The target is a ubiquitin-like domain-containing protein from Eubacteriales.

Target sequence: MIQVWVPGLGREFEFVLPDSMRIHQLVKLMAKILMEEYPESNAQSQELRLVEKQTLLALHPRNTVAESGMADGKEYMLM

Starting nanobody, numbered sequentially along the chain: EVQLVESGGGLVQPGGSLRLSCAASGRTSSILVVGWFRQAPGQEREFVALIMWRSGATDYSDSAKGRFTISRDNAKNTVYLQMNSLKPEDTGVYFCAAGVDTDTQYPYWGQGTQVTVSS

Co-folded model of the target and the binder:
């Protein structure tokens, strides 16, 4: 389970992710969910990235969840 | 490329205040987020606070909440960290870092400014 903060909404979400999912797929999924639940977010019209809070490193879109080192205890931002 | 210069560090008594500045220059339009981090001798660098460059949204570490405020002056490309109610455990070198919209995926770092809280 990972936590993702969405600064534009001031909201935090929790996700359970397959290790094989690639970051670009995850970002598209998150954007779709946000548009469906928060249409005012305008998430699908934005170029969004996942960034690890503790390092400010952006996760590479082509890497998988496993390759990115995503783990419980790390915090992420969708921005 | 982005360059960051920290300033405002110094020696202060417990309970005191300091305001740190992080002046950004270069390709500042590529900045997504600016954060403050600190490192005490013999310890790992730790997150203190961040601010989103465009939206102004902020987040804080547990140790910073309620005592520190991060802000940005839109006109000056400068991010501030107002530190109040300082404690000896806040002692360390404070760095600002900028996450940018590039293929490199790594942040730019300043050189750091020393903050010492001692009676």
């Amino acid at each position: 389970m990972i936590q993702v903060w969405v600064p534009g909404l001031g909201r935090e979400f929790e996700f359970v992710l397959p290790d094989s999912m690639r970051i670009h797929q995850l970002v598209k999924l998150m954007a779709k969910i946000l548009m469906e639940e928060y249409p005012e977010s305008n998430a699908q019209s934005q170029e969004l990235r996942l960034v690890e809070k503790q390092t400010l490193l952006a996760l590479h879109p082509r890497n998988t969840v496993a390759e990115s080192g995503m783990a419980d205890g790390k915090e992420y931002m969708l921005m | 490329e982005v360059q960051l210069v920290e300033s405002g560090g110094g020696l202060v008594q417990p309970g005191g205040s300091l305001r740190l500045s992080c002046a950004a220059s270069g390709r500042t339009s590529s900045i997504l987020v600016v954060g403050w981090f600190r490192q005490a001798p013999g310890q790992e660098r730790e997150f203190v606070a961040l601010i989103m460059w465009r939206s102004g949204a902020t987040d804080y570490s547990d140790s910073a909440k309620g005592r520190f405020t991060i802000s940005r002056d839109n006109a000056k490309n400068t991010v501030y960290l107002q530190m109040n109610s300082l404690k000896p455990e806040d002692t360390g070198v404070y760095f600002c870092a900028a996450g940018v919209d590039t293929d490199t995926q790594y942040p730019y770092w300043g050189q750091g400014t020393q903050v010492t809280v001692s009676s």

All structures and binding effects described here are computed, and none has been measured.

## Step 1: Ala57 and Tyr106

The nanobody substitutions p.Ala57Trp + p.Tyr106Val are predicted to be harmless but bring no gain, so the starting design remains the baseline. Ala57 in CDR2 rests against target Trp5 and Pro7, whereas the much larger tryptophan only grazes Pro7. The binder's Asp59 also loses touch with Trp5. In CDR3, tyrosine and valine at 106 both merely brush target Leu57.

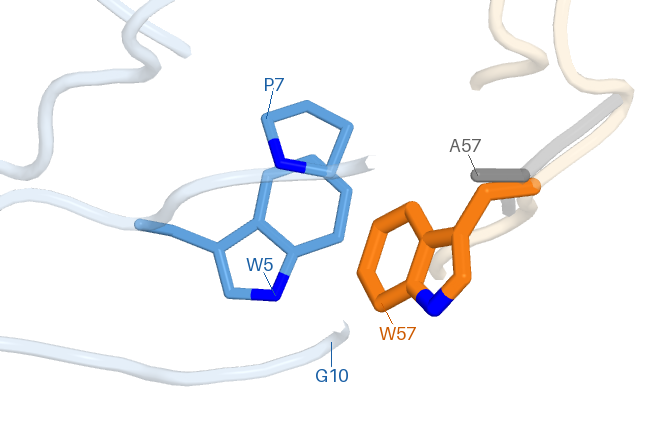
The p.Ala57Trp site with target Trp5, Pro7 and Gly10, showing the old side chain in gray, the new in orange and target residues in blue. The close-ups each come from a single predicted structure, whose polar contacts are dashed; a bond that most other predictions lack is treated as absent in the text.

## Step 2: Asp59 and Asp101

With p.Asp59Met + p.Asp101Tyr, computed binding goes down, and the pair is dropped. In the baseline, Asp59 in CDR2 forms a salt bridge with target Lys53, and Asp101 in CDR3 forms another with target Arg49, despite lying near the target's like-charged Glu47. Neutral side chains cannot supply that charge pairing, and the variant has no reliably modelled binding position.

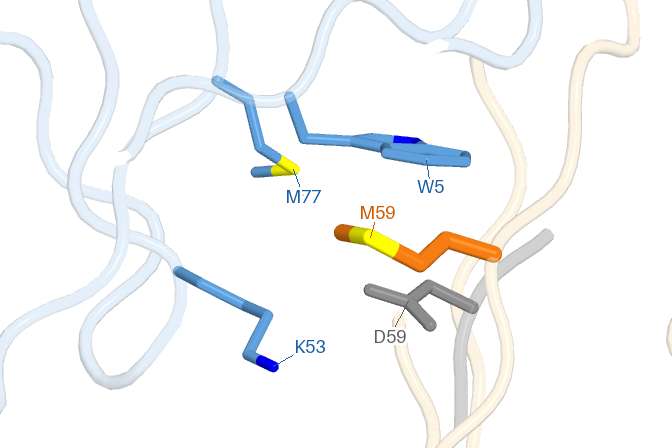
The p.Asp59Met site with target Trp5, Lys53 and Met77.

## Step 3: Aromatics at 59 and 101

The combination p.Asp59Tyr + p.Asp101Trp is predicted to weaken binding and is discarded. Aromatic rings can lie against lysine and arginine, but here the complex again becomes uncertain. At least one of the salt bridges probably matters, though these paired changes cannot say which.

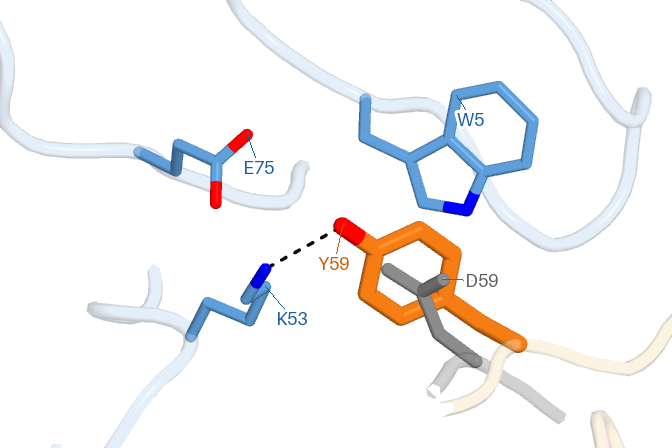
The p.Asp59Tyr site with target Trp5, Lys53 and Glu75.

## Step 4: Leu50 and Gln105

The p.Leu50Ser + p.Gln105Ser variant is a poorer predicted binder, leaving the baseline unchanged. Leu50 in CDR2 nestles against target Trp5, Lys53 and Met77. Gln105 in CDR3 lies against target Ala58 and His60, with a backbone-to-backbone hydrogen bond to Ala58. Serine is probably too short to cover these surfaces, although no dependable model shows what happens.

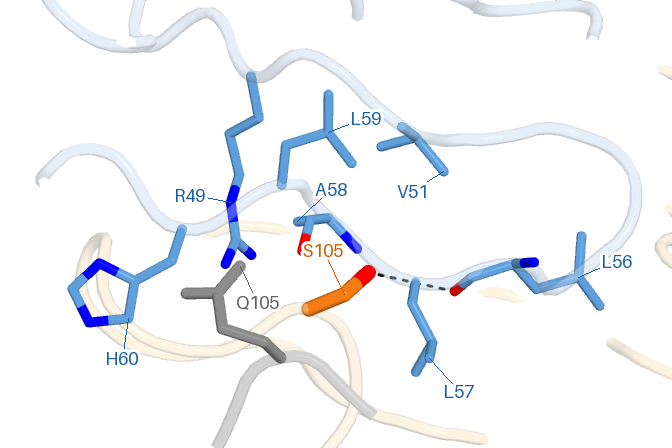
The p.Gln105Ser site with nearby target residues, including Leu57, Ala58 and His60.

## Step 5: Met52 and Gly99

Together, p.Met52Ile + p.Gly99Lys are predicted to strengthen binding greatly, and they enter the baseline. Ile52 in CDR2 keeps methionine's contacts with target Trp5 and Pro7 but gives up Met77 and Met79. In CDR3, Gly99 only skims target Leu56, while lysine puts a positive charge near target Arg49, normally a drawback.

Elsewhere, the binder's framework Phe37 gains target Thr55, its Gln105 adds a hydrogen bond to the target's Ala58 backbone, and its Pro107 loses target Leu57. These contacts do not readily explain so large a gain.

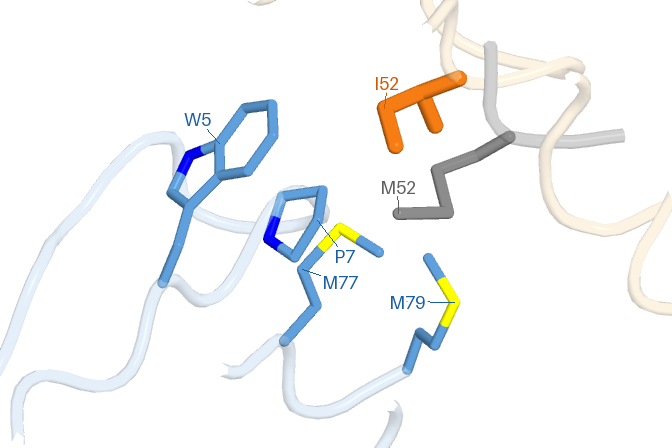
The p.Met52Ile site with target Trp5, Pro7, Met77 and Met79.

## Step 6: Leu32 and Thr102

The pair p.Leu32Pro + p.Thr102Asn is computed to be strongly unfavorable and is set aside. Leu32 in CDR1 leans on target Arg49 and Met79, while Thr102 in CDR3 has only a glancing contact with Arg49. Proline could shorten the hydrophobic reach and distort CDR1, but the variant cannot be placed reliably, and neither substitution is tested alone.

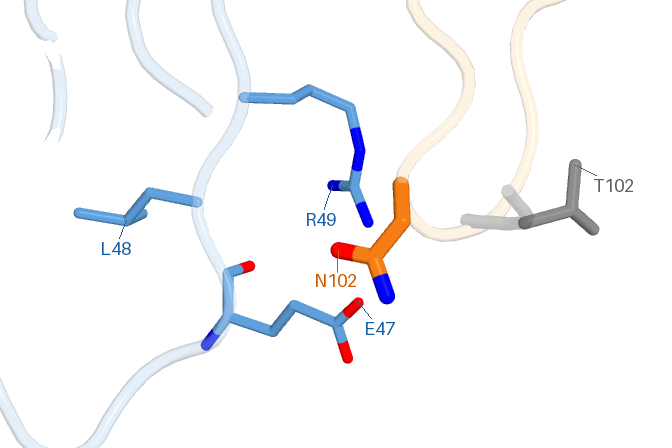
The p.Thr102Asn site with target Glu47, Leu48 and Arg49, with the variant overlaid on the earlier design's pose.

## Step 7: Val33 and Thr104

Computed binding falls sharply with p.Val33Ser + p.Thr104Val, so the baseline stands. Val33 in CDR1 meets the hydrophobic target residues Leu56 and Met79, whereas Thr104 in CDR3 hardly reaches target Ala58. A small polar serine seems ill suited to that greasy patch, though there is no trustworthy complex to confirm it.

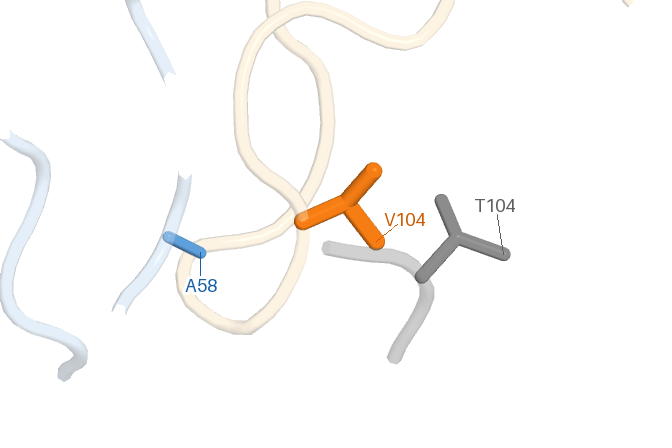
The p.Thr104Val site with target Ala58, with the variant overlaid on the earlier design's pose.

## Step 8: Ala57 and Gln105

The p.Ala57Gln + p.Gln105Leu variant is a better predicted binder and becomes the baseline. Ala57 now touches only target Trp5, while glutamine also reaches Pro7 and hydrogen-bonds to its backbone. Leu105 gives up glutamine's extra hydrogen bond to target Ala58, keeps the backbone-to-backbone one, and extends its contact to target His60. Either the new polar link or the broader packing could account for the gain.

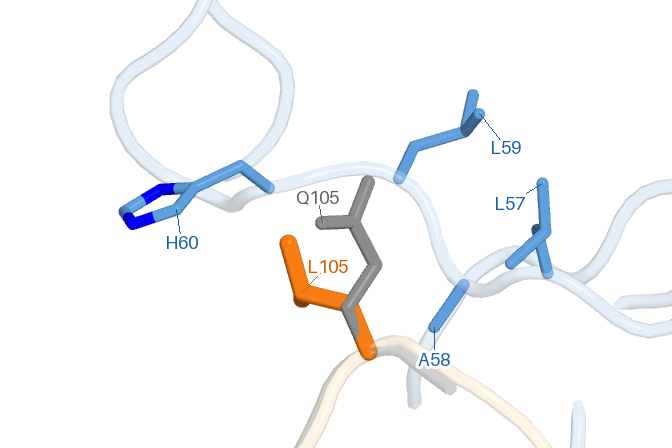
The p.Gln105Leu site with target Leu57, Ala58, Leu59 and His60.

## Step 9: Lys99 and Leu105

Introducing p.Lys99Arg + p.Leu105Arg is predicted to be harmful, and neither is kept. Arg99 finds new contacts with target Val51 and Ala58 and hydrogen-bonds to the target's Leu56 backbone. Arg105 retains its backbone bond but loses leucine's packing against target Ala58 and His60. Target Arg49 also loses the binder's Leu32, and its salt bridge to the binder's Asp101 gives way to a backbone hydrogen bond. The losses apparently outweigh the additions.

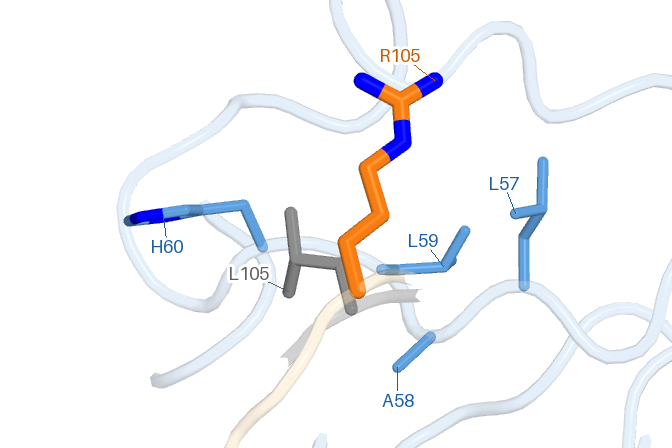
The p.Leu105Arg site with target Leu57, Ala58, Leu59 and His60.

## Step 10: Val100 and Asp103

With p.Val100Ala + p.Asp103Pro, computed binding goes up, and both join the baseline. Neither CDR3 position touches the target consistently, before or after, so contacts offer no explanation. Proline restricts backbone motion and might help hold the loop in a useful shape, but that is conjecture.

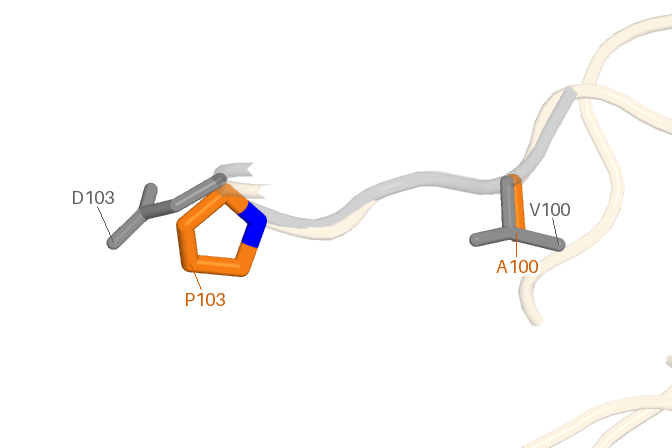
The p.Val100Ala and p.Asp103Pro sites, with no target residue close enough to be drawn.

## Step 11: Gln57 and Leu105

The substitutions p.Gln57Phe + p.Leu105His are predicted to weaken binding substantially and are not adopted. In the current baseline, Gln57 touches target Trp5 and Pro7, and its hydrogen bond goes to the target's Gly8 backbone. Phenylalanine, with no polar side-chain group, keeps only Trp5. His105 adds hydrogen bonds to target His60 and the Ala58 backbone but stops packing against Ala58, and the binder's Leu32 loses target Arg49. Added hydrogen bonds do not guarantee a better design.

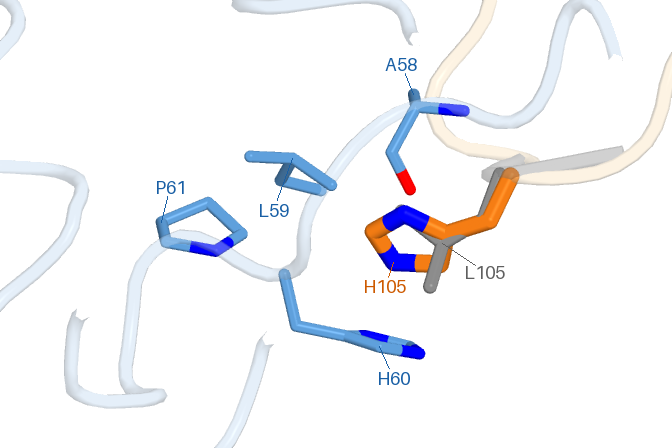
The p.Leu105His site with target Ala58, Leu59, His60 and Pro61.

## Step 12: Gln57 and Pro107

The p.Gln57His + p.Pro107Ser variant is a much poorer predicted binder, so the baseline holds. His57 hydrogen-bonds to the target's Pro7 backbone instead of Gly8 and leaves Trp5, which the binder's Asp59 now touches. Ser107 in CDR3 keeps proline's contact with target Leu56 and adds a hydrogen bond to its backbone. However, the binder's Leu32, Val33 and Phe37 lose target Met79, Leu56 and Thr55, respectively, suggesting a wider loosening of the fit.

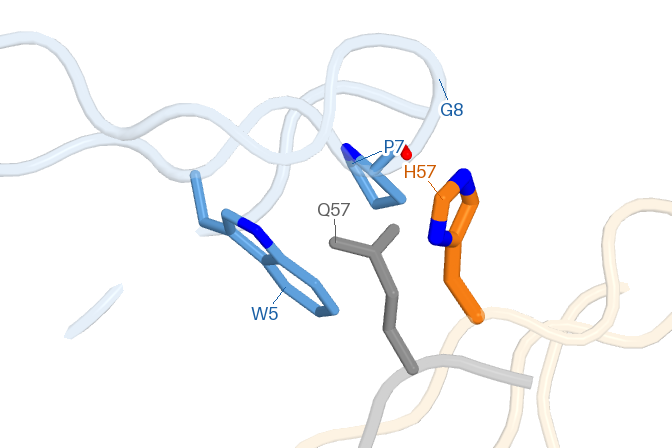
The p.Gln57His site with target Trp5, Pro7 and Gly8.

## Step 13: Leu50 and Tyr106

Combining p.Leu50Trp + p.Tyr106Val is computed to be very unfavorable, and the pair is left behind. Trp50 keeps target Lys53 and Met77 but loses Trp5, while valine at 106 preserves tyrosine's contact with target Leu57. The binder also loses Leu32's contact with target Arg49 and Gln57's bond to target Gly8. Since Val106 appeared tolerable in step 1, the bulky tryptophan is the likelier cause, although the background differs.

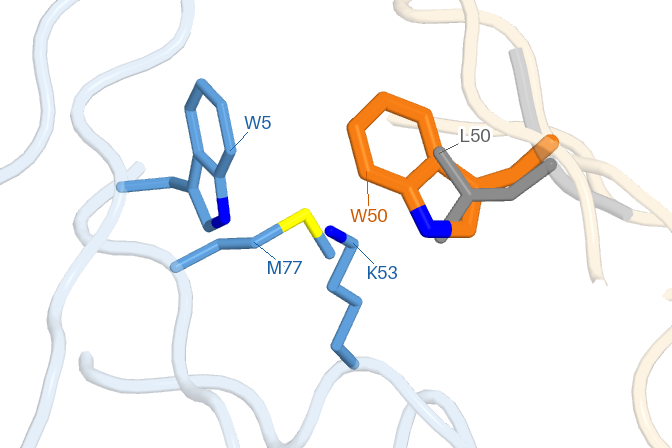
The p.Leu50Trp site with target Trp5, Lys53 and Met77.

## Step 14: Val33 and Tyr106

Computed binding drops steeply with p.Val33Tyr + p.Tyr106Phe, and the baseline stays. No convincing complex emerges. Phenylalanine removes only a hydroxyl from the residue beside target Leu57, whereas tyrosine puts a large ring where valine meets target Leu56 and Met79. Taken with step 7, this suggests that position 33 needs a compact hydrophobic side chain.

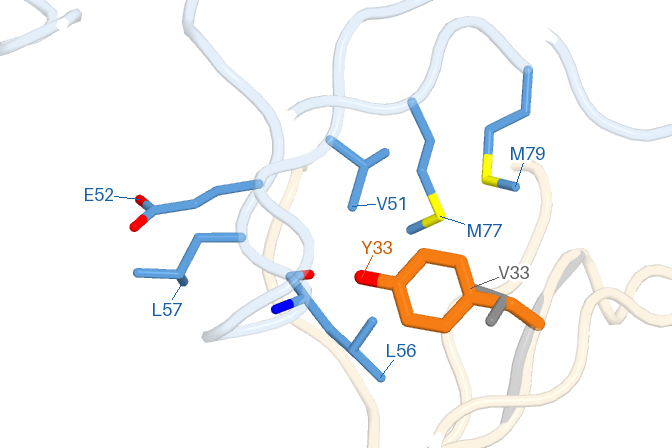
The p.Val33Tyr site with target residues including Val51, Leu56 and Met79, with the variant overlaid on the earlier design's pose.

## Step 15: Leu32 and Pro107

The pair p.Leu32Gly + p.Pro107Leu is predicted to be very harmful and is dropped. Glycine removes the side chain that meets target Arg49 and Met79, and leucine replaces a rigid ring beside target Leu56. Lost packing or looser loops could be responsible, but the binding geometry is too uncertain to tell.

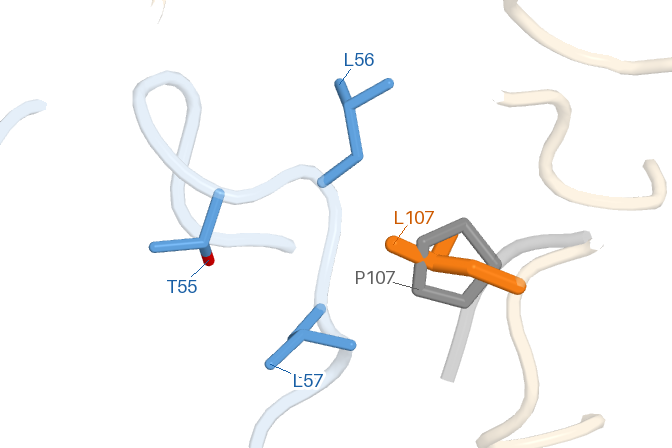
The p.Pro107Leu site with target Thr55, Leu56 and Leu57.

## Step 16: Leu32 and Leu50

With p.Leu32Phe + p.Leu50His, the nanobody is a far poorer predicted binder, and both leucines stay. The modelled placement is again unreliable. Flat rings may fit badly where Leu32 meets target Arg49 and Met79, or where Leu50 meets target Trp5, Lys53 and Met77. Smaller replacements at both positions also fared poorly, hinting that leucine's size and shape matter.

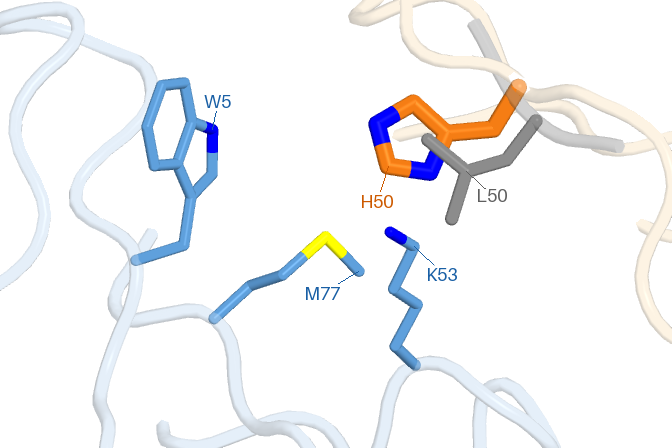
The p.Leu50His site with target Trp5, Lys53 and Met77.

## Step 17: Lys99 and Leu105

The substitutions p.Lys99Met + p.Leu105His are predicted to weaken binding greatly and are not kept. Met99 removes the like charge near target Arg49 and touches target Leu57 and Ala58. His105 preserves leucine's backbone bond and its contacts with target Ala58 and His60, while the binder's Ala100 and Thr102 gain backbone hydrogen bonds to target Arg49. These seemingly benign contacts leave the decline unexplained.

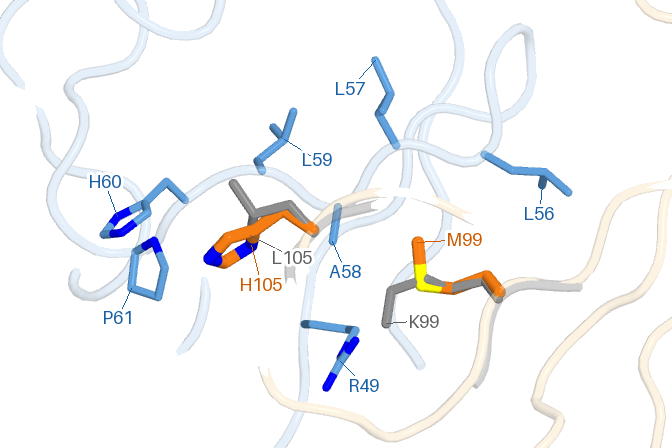
The p.Lys99Met and p.Leu105His sites with target residues including Arg49, Leu57, Ala58 and His60.

## What the target wants

The best design is the baseline from step 10, carrying p.Met52Ile + p.Ala57Gln + p.Gly99Lys + p.Val100Ala + p.Asp103Pro + p.Gln105Leu. It is a far better predicted binder than the start, with a confidently modelled interface.

Final sequence: EVQLVESGGGLVQPGGSLRLSCAASGRTSSILVVGWFRQAPGQEREFVALIIWRSGQTDYSDSAKGRFTISRDNAKNTVYLQMNSLKPEDTGVYFCAAKADTPTLYPYWGQGTQVTVSS

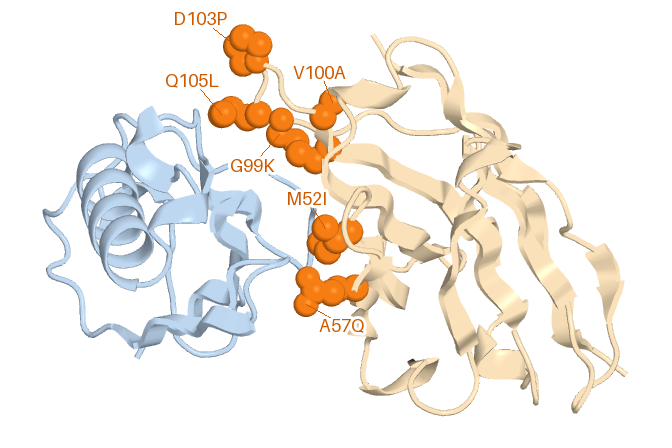
The final complex, with the target in pale blue, the binder in pale orange and side chains that differ from the start as orange spheres.

The predictions favor aliphatic side chains of modest size over the target's hydrophobic surface: binder Leu32 and Val33 around target Met79, and binder Leu50 and Ile52 around target Trp5. The binder's Phe37, Phe47, Tyr106 and Pro107 cover the target loop from Lys53 to Leu57, although the phenylalanines were never varied.

They also favor acidic residues at binder positions 59 and 101, facing target Lys53 and Arg49. Glutamine at 57 can reach the target's Pro7–Gly8 backbone, and leucine at 105 lies against target Ala58 and His60 while keeping a backbone hydrogen bond. The binder's Lys99, Ala100 and Pro103 belong to favored pairs, though their contacts do not show why.

Because every substitution came with a partner, these preferences are inferences. The predictions argue against markedly shrinking or enlarging binder residues 32, 33 and 50, removing both salt-bridging aspartates, or accepting new hydrogen bonds at the cost of existing packing.